Q: How does a binder grip an exposed β-strand edge, where backbone groups need hydrogen-bond partners and greasy side chains lie among charged ones? The site belongs to an Immunity protein 35 domain-containing protein from Pseudomonadota.

The target sequence: MITFNEALDLAKNYIAKMDCSFEITYVERFSEGWYFCYQSRQYLDTGNTSYLLAGNAPIIIDKDNGAIIDTGTAYPIGKYLDEYINEKRMKCKN

The starting minibinder, 66 residues long: GKTYYVEVEIEGDWLYIYFNGEPLMQINRSGKVEIKSVEIKDNYLYITFIYDGEIEERKFDLDDLQ

A: The binder lays its third strand along that edge, pairing backbones with target Thr25, Val27 and Arg29. All structures and binding effects here come from computation rather than measurement. Each trial mutates the incumbent, the best design so far.

Q: Tell me whether p.Gln26Met leaves binding better or worse than at the start.

A: Far better, by prediction. Binder position 26, in the third strand, keeps its backbone hydrogen bond to target Val27 and its contacts with Phe4 and Val27. Methionine also reaches target Leu8, and its flexible, nonpolar chain probably suits this greasy patch better than an amide. This becomes the incumbent.

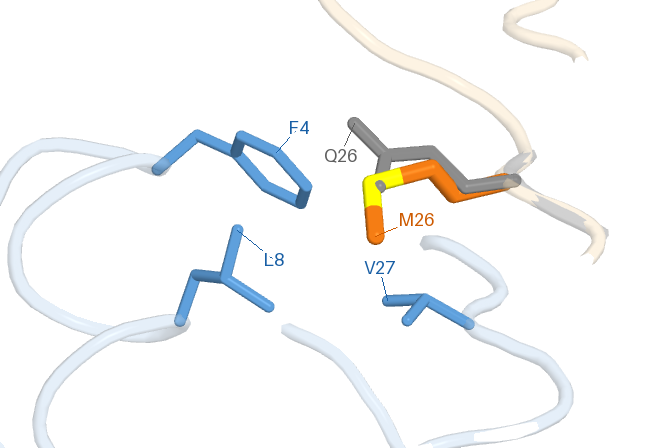
The p.Gln26Met site, with the old side chain gray, the new one orange, and target Phe4, Leu8 and Val27 blue. Each close-up shows one of several predicted models, with close polar atoms joined by dashes; some don't hold up in repeat predictions, and the text doesn't count them.

Q: Rank p.Met25Tyr/p.Met26Trp against the incumbent: which binds more strongly?

A: The incumbent, by a wide predicted margin. Binder Tyr25 adds target Glu28 to its Tyr26 contact, but Trp26 misses target Leu8. Binder Asn28 also loses hydrogen bonds to target Glu23 and Ile24, and binder Arg29 its Glu23 salt bridge. The bulky rings may unsettle the strand.

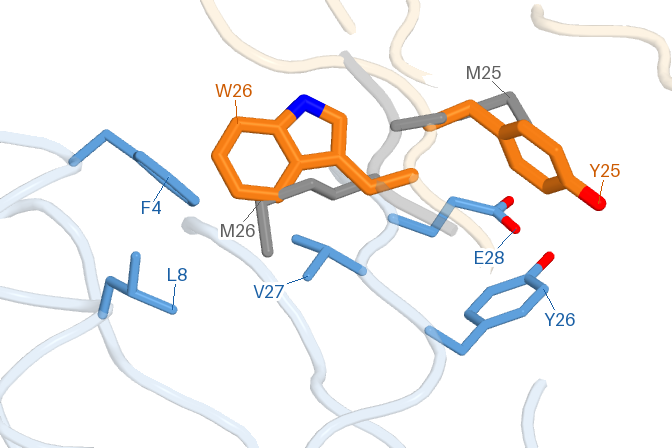
Mutations p.Met25Tyr/p.Met26Trp with target Phe4, Leu8, Tyr26, Val27 and Glu28.

Q: Does the p.Leu24Arg/p.Arg29Met variant bind more tightly than the incumbent?

A: No, it is modelled as binding far less tightly. Binder Arg24 keeps the strand's backbone bond to target Arg29 but brings like charges together. In the following loop, Met29 gives up the salt bridges to target Glu23 and Asp45 and the contact with Leu44. Either change could be costly.

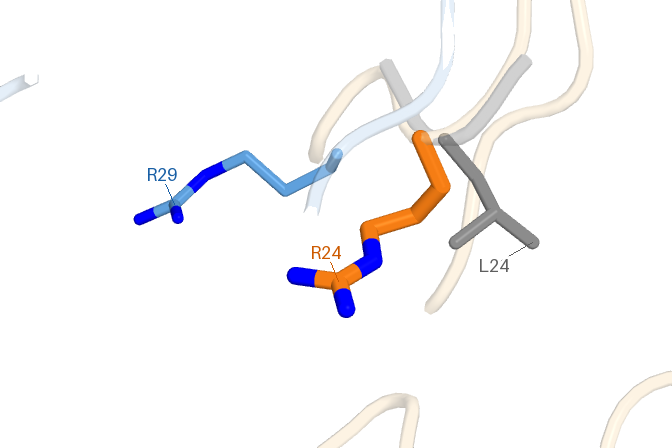
Mutation p.Leu24Arg beside target Arg29.

Q: Does p.Ser30Lys reduce affinity?

A: Yes, predicted affinity falls. Binder Ser30, in that same loop, has no stable partner, whereas lysine pairs with target Asp45. However, binder Asn28 and Arg29 both lose target Glu23, and Asn28 loses the target Ile24 backbone. The new salt bridge seems to disturb a more valuable network.

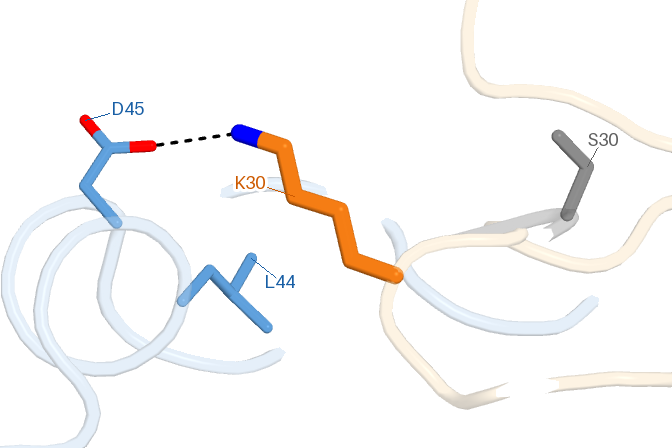
Mutation p.Ser30Lys near target Leu44 and Asp45, with the old binder overlaid on the new pose.

Q: Is binding better or worse with p.Leu24Lys?

A: Far worse, as computed. Lysine keeps the backbone pairing with target Arg29 and adds a hydrogen bond to that backbone. Yet binder Pro23 leaves target Phe4, Met26 leaves target Leu8, and Asp64 loses its backbone bond to target Arg29. A charge here may shift how the strand sits.

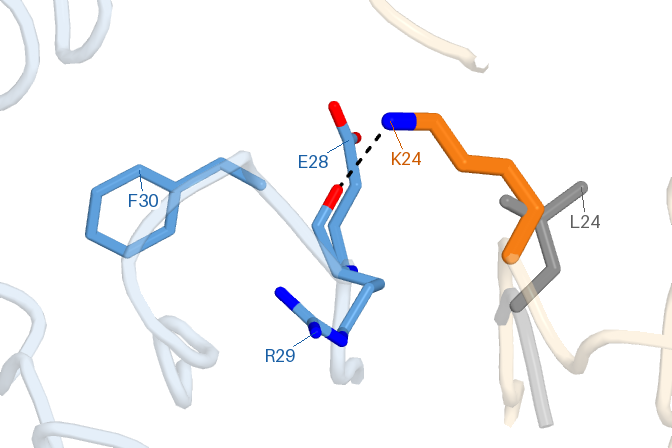
Mutation p.Leu24Lys with target Glu28, Arg29 and Phe30.

Q: Which binds more strongly, p.Lys32Arg/p.Asp64Leu or the incumbent?

A: Neither; the predictions look equivalent, so the incumbent stays. Both are binder loop positions. Lys32 only grazes target Leu44, while arginine hydrogen-bonds to its backbone. Leu64 still rests against target Ser31 but drops the backbone bond to target Arg29. Gain and loss may cancel, or both may matter little.

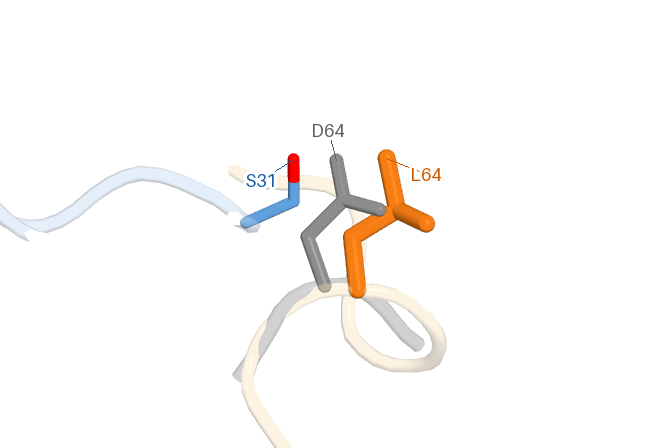
Mutation p.Asp64Leu beside target Ser31.

Q: Does p.Met25Leu/p.Met26Tyr give tighter binding?

A: No, much weaker binding is expected. Binder Leu25 touches target Glu28 as well as Tyr26, but the binder's new Tyr26 loses target Leu8, as tryptophan does. This suggests that rigid rings fit the patch poorly, although neither ring is tested alone.

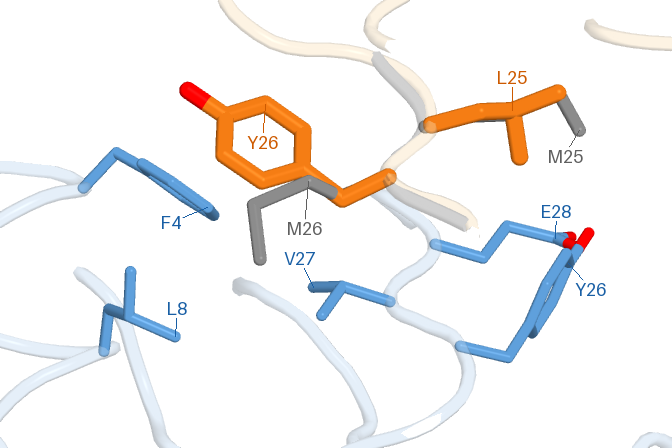
Mutations p.Met25Leu/p.Met26Tyr with target Phe4, Leu8, Tyr26, Val27 and Glu28.

Q: Does p.Leu24Glu/p.Lys32Arg lower affinity?

A: Yes, computed affinity drops sharply. Binder Glu24 keeps the backbone bond and lies against target Arg29 without forming a salt bridge, while Arg32 again bonds to the target Leu44 backbone. These contacts don't explain the drop. Since Arg32 also appears in a neutral pair, suspicion falls on Glu24: position 24 may prefer leucine to either charge.

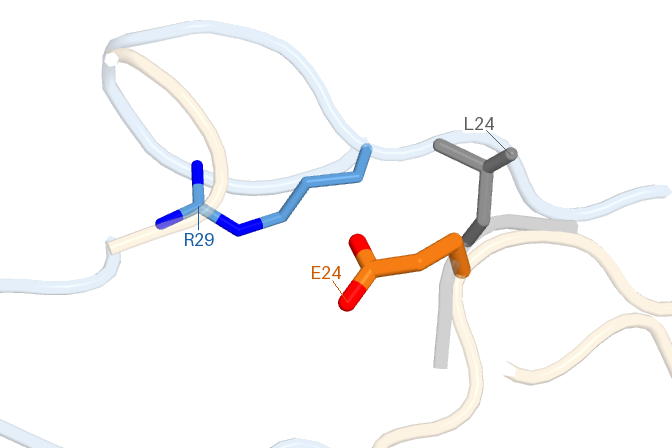
Mutation p.Leu24Glu beside target Arg29.

Q: Tell me whether p.Pro23His makes binding better or worse.

A: Neither; predicted binding is about equal, and proline stays. Both residues lean against target Phe4 from the binder's third strand, so either ring apparently serves.

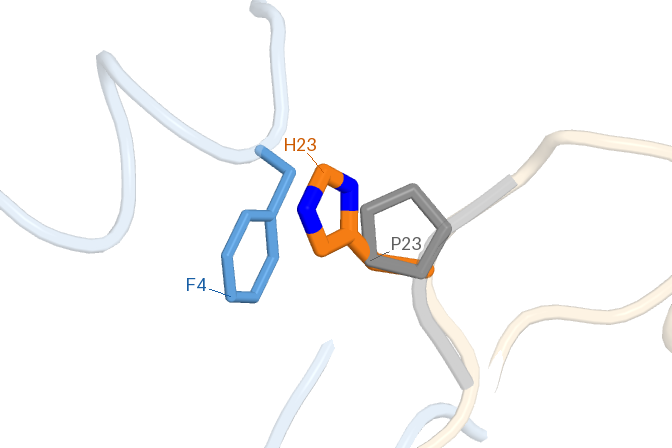
Mutation p.Pro23His beside target Phe4.

Q: How does p.Leu24His/p.Arg58Lys rank against the incumbent?

A: The incumbent is predicted to bind more strongly. Binder His24 keeps the backbone pairing and rests on target Arg29. In the binder's sixth strand, Lys58 preserves the salt bridge to target Glu28 but loses the hydrogen bond to Tyr26. Arginine's branched tip may be better at serving both partners, though the histidine could also be responsible.

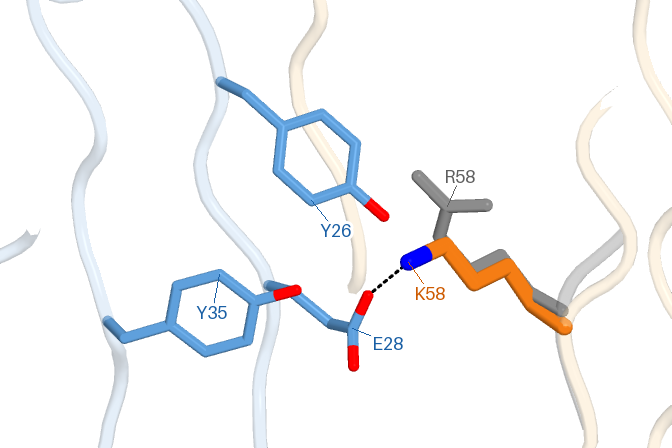
Mutation p.Arg58Lys with target Tyr26, Glu28 and Tyr35.

Q: Does the p.Met25Ile/p.Gly31Glu variant hold the target more tightly?

A: Yes, more tightly in the prediction, and it becomes the incumbent. Binder Ile25 meets target Tyr26 as methionine does, and loop position 31 has no lasting target contact before or after, so the contacts offer no explanation. β-branched isoleucine may steady the strand, but neither mutation can be credited alone.

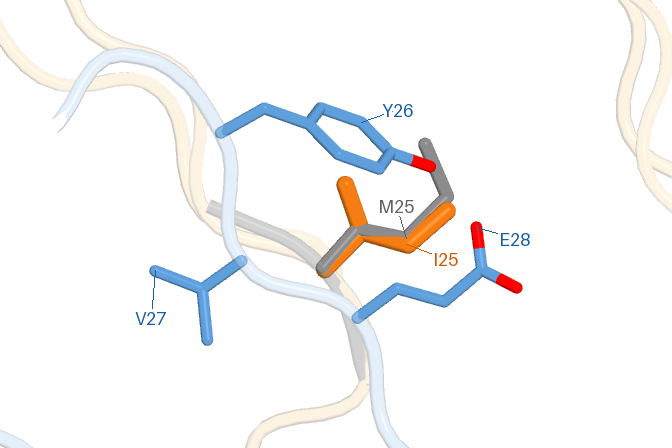
Mutation p.Met25Ile with target Tyr26, Val27 and Glu28.

Q: Does p.Ile25Ala/p.Phe60Ile cost affinity?

A: Yes, the modelled loss is large. Binder Ala25 still touches target Tyr26, and Ile60, in the sixth strand, still touches target Glu28, but smaller side chains probably cover them less well. Binder Arg58 trades its hydrogen bond to target Tyr26 for simple contact. A new backbone bond from binder Asp64 to target Ser31 evidently doesn't compensate.

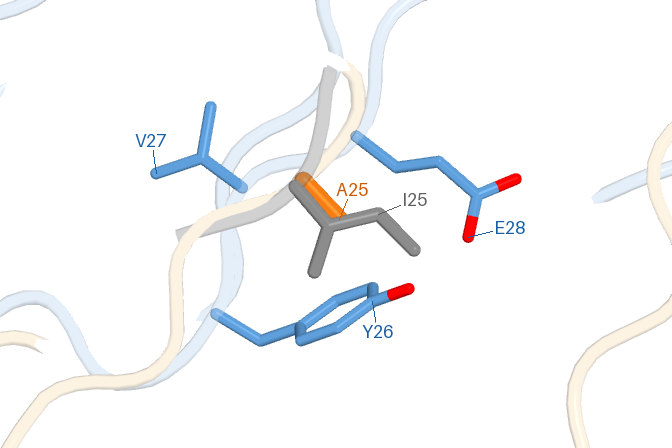
Mutation p.Ile25Ala with target Tyr26, Val27 and Glu28.

Q: Does p.Trp14Phe/p.Phe19Leu leave binding better or worse?

A: Better, by prediction, and both mutations carry forward. They lie in the binder's second strand, where Trp14 sits against target Ile24 and Phe14 merely brushes it. Position 19 has no stable target contact either way. The contacts don't account for the gain, which might arise within the binder's own fold.

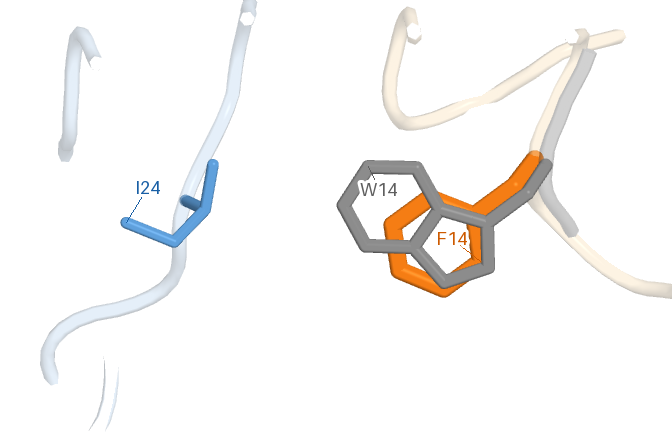
Mutation p.Trp14Phe beside target Ile24.

Q: Rank p.Met26Gln/p.Phe49Ile against the incumbent.

A: The incumbent is computed to be far stronger. Restoring binder Gln26 forfeits target Leu8, and Ile49, in the fifth strand, loses phenylalanine's faint touch on target Tyr26. Position 26 is the likelier cause, since the first trial isolates the opposite change.

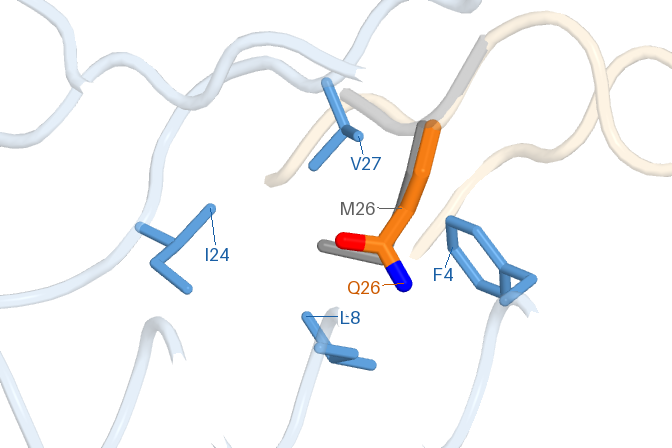
Mutation p.Met26Gln with target Phe4, Leu8, Ile24 and Val27.

Q: Does the p.Lys32Glu variant bind more tightly?

A: No, it is expected to bind less tightly. The binder loop loses only a glancing contact with target Leu44. An acid may also be unwelcome near target Asp45, though that is an inference.

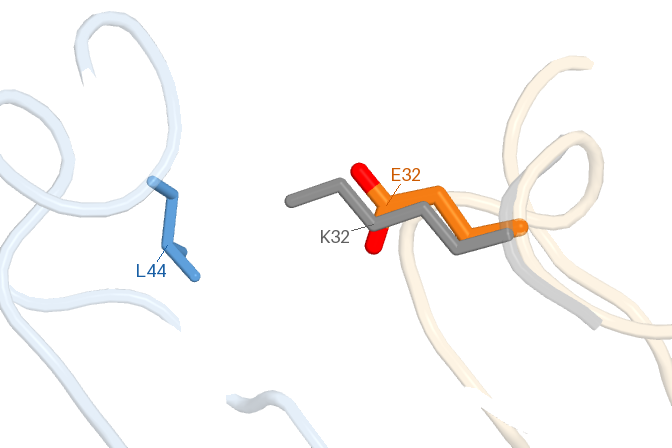
Mutation p.Lys32Glu near target Leu44.

Q: Does p.Asn28Tyr/p.Phe60Ser reduce affinity?

A: Yes, predicted affinity decreases. Binder Tyr28 keeps the backbone pairing with target Thr25 and reaches Leu44, but sacrifices asparagine's hydrogen bonds to target Glu23 and Ile24. Binder Arg29 loses Glu23 too, and Ser60 no longer reaches target Glu28. Either mutation could be the cause.

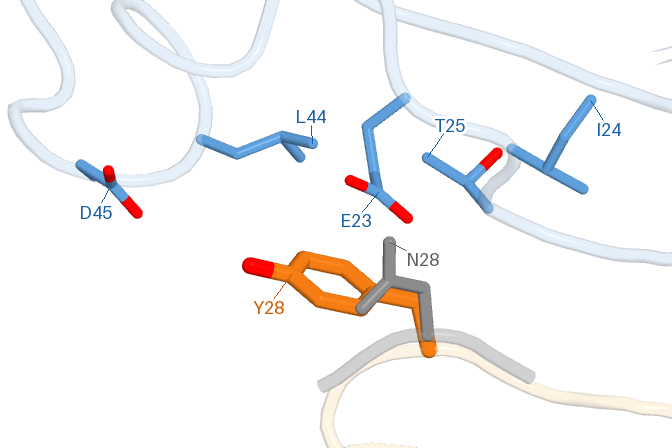
Mutation p.Asn28Tyr with target Glu23, Ile24, Thr25, Leu44 and Asp45.

Q: Which design is best overall?

A: The one carrying p.Trp14Phe/p.Phe19Leu/p.Met25Ile/p.Gln26Met/p.Gly31Glu. It is predicted to bind far better than the start, with a confidently modelled interface.

Its sequence: GKTYYVEVEIEGDFLYIYLNGEPLIMINRSEKVEIKSVEIKDNYLYITFIYDGEIEERKFDLDDLQ

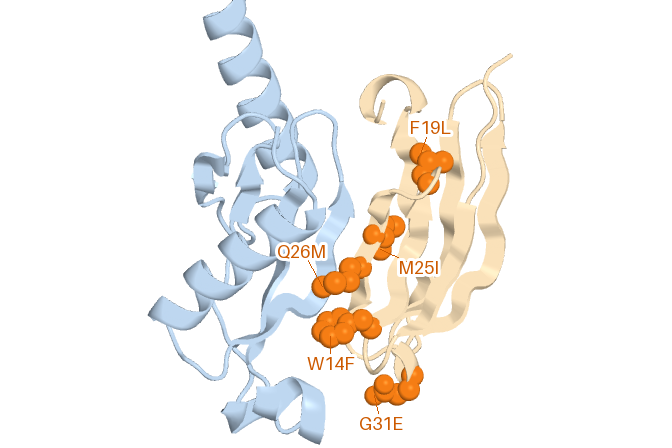
The final complex, with the target pale blue, the binder pale orange and the side chains that differ from the start as orange spheres.

Q: What does this target want from a binder?

A: The predictions favor a strand whose positions 24, 26 and 28 pair with the target backbone. The clearest preference is for flexible, nonpolar methionine at binder position 26, spanning target Phe4, Leu8 and Val27. Around it, they favor binder Leu24, Ile25 and Ile27, the isoleucines against target Tyr26, and binder Phe60 over target Glu28.

The favored design also meets the target's acids: binder Asn28 bonds to Glu23, binder Arg29 bridges Glu23 and Asp45, and binder Arg58 holds Glu28 and target Tyr26.

The predictions argue against lysine at binder position 24 or 30, glutamine at 26 and glutamate at 32. With less certainty, because the mutations come in pairs, they disfavor other polar residues at 24, aromatic rings at 26, shrinking 25 to alanine, and replacing binder Asn28, Arg29, Arg58 or Phe60.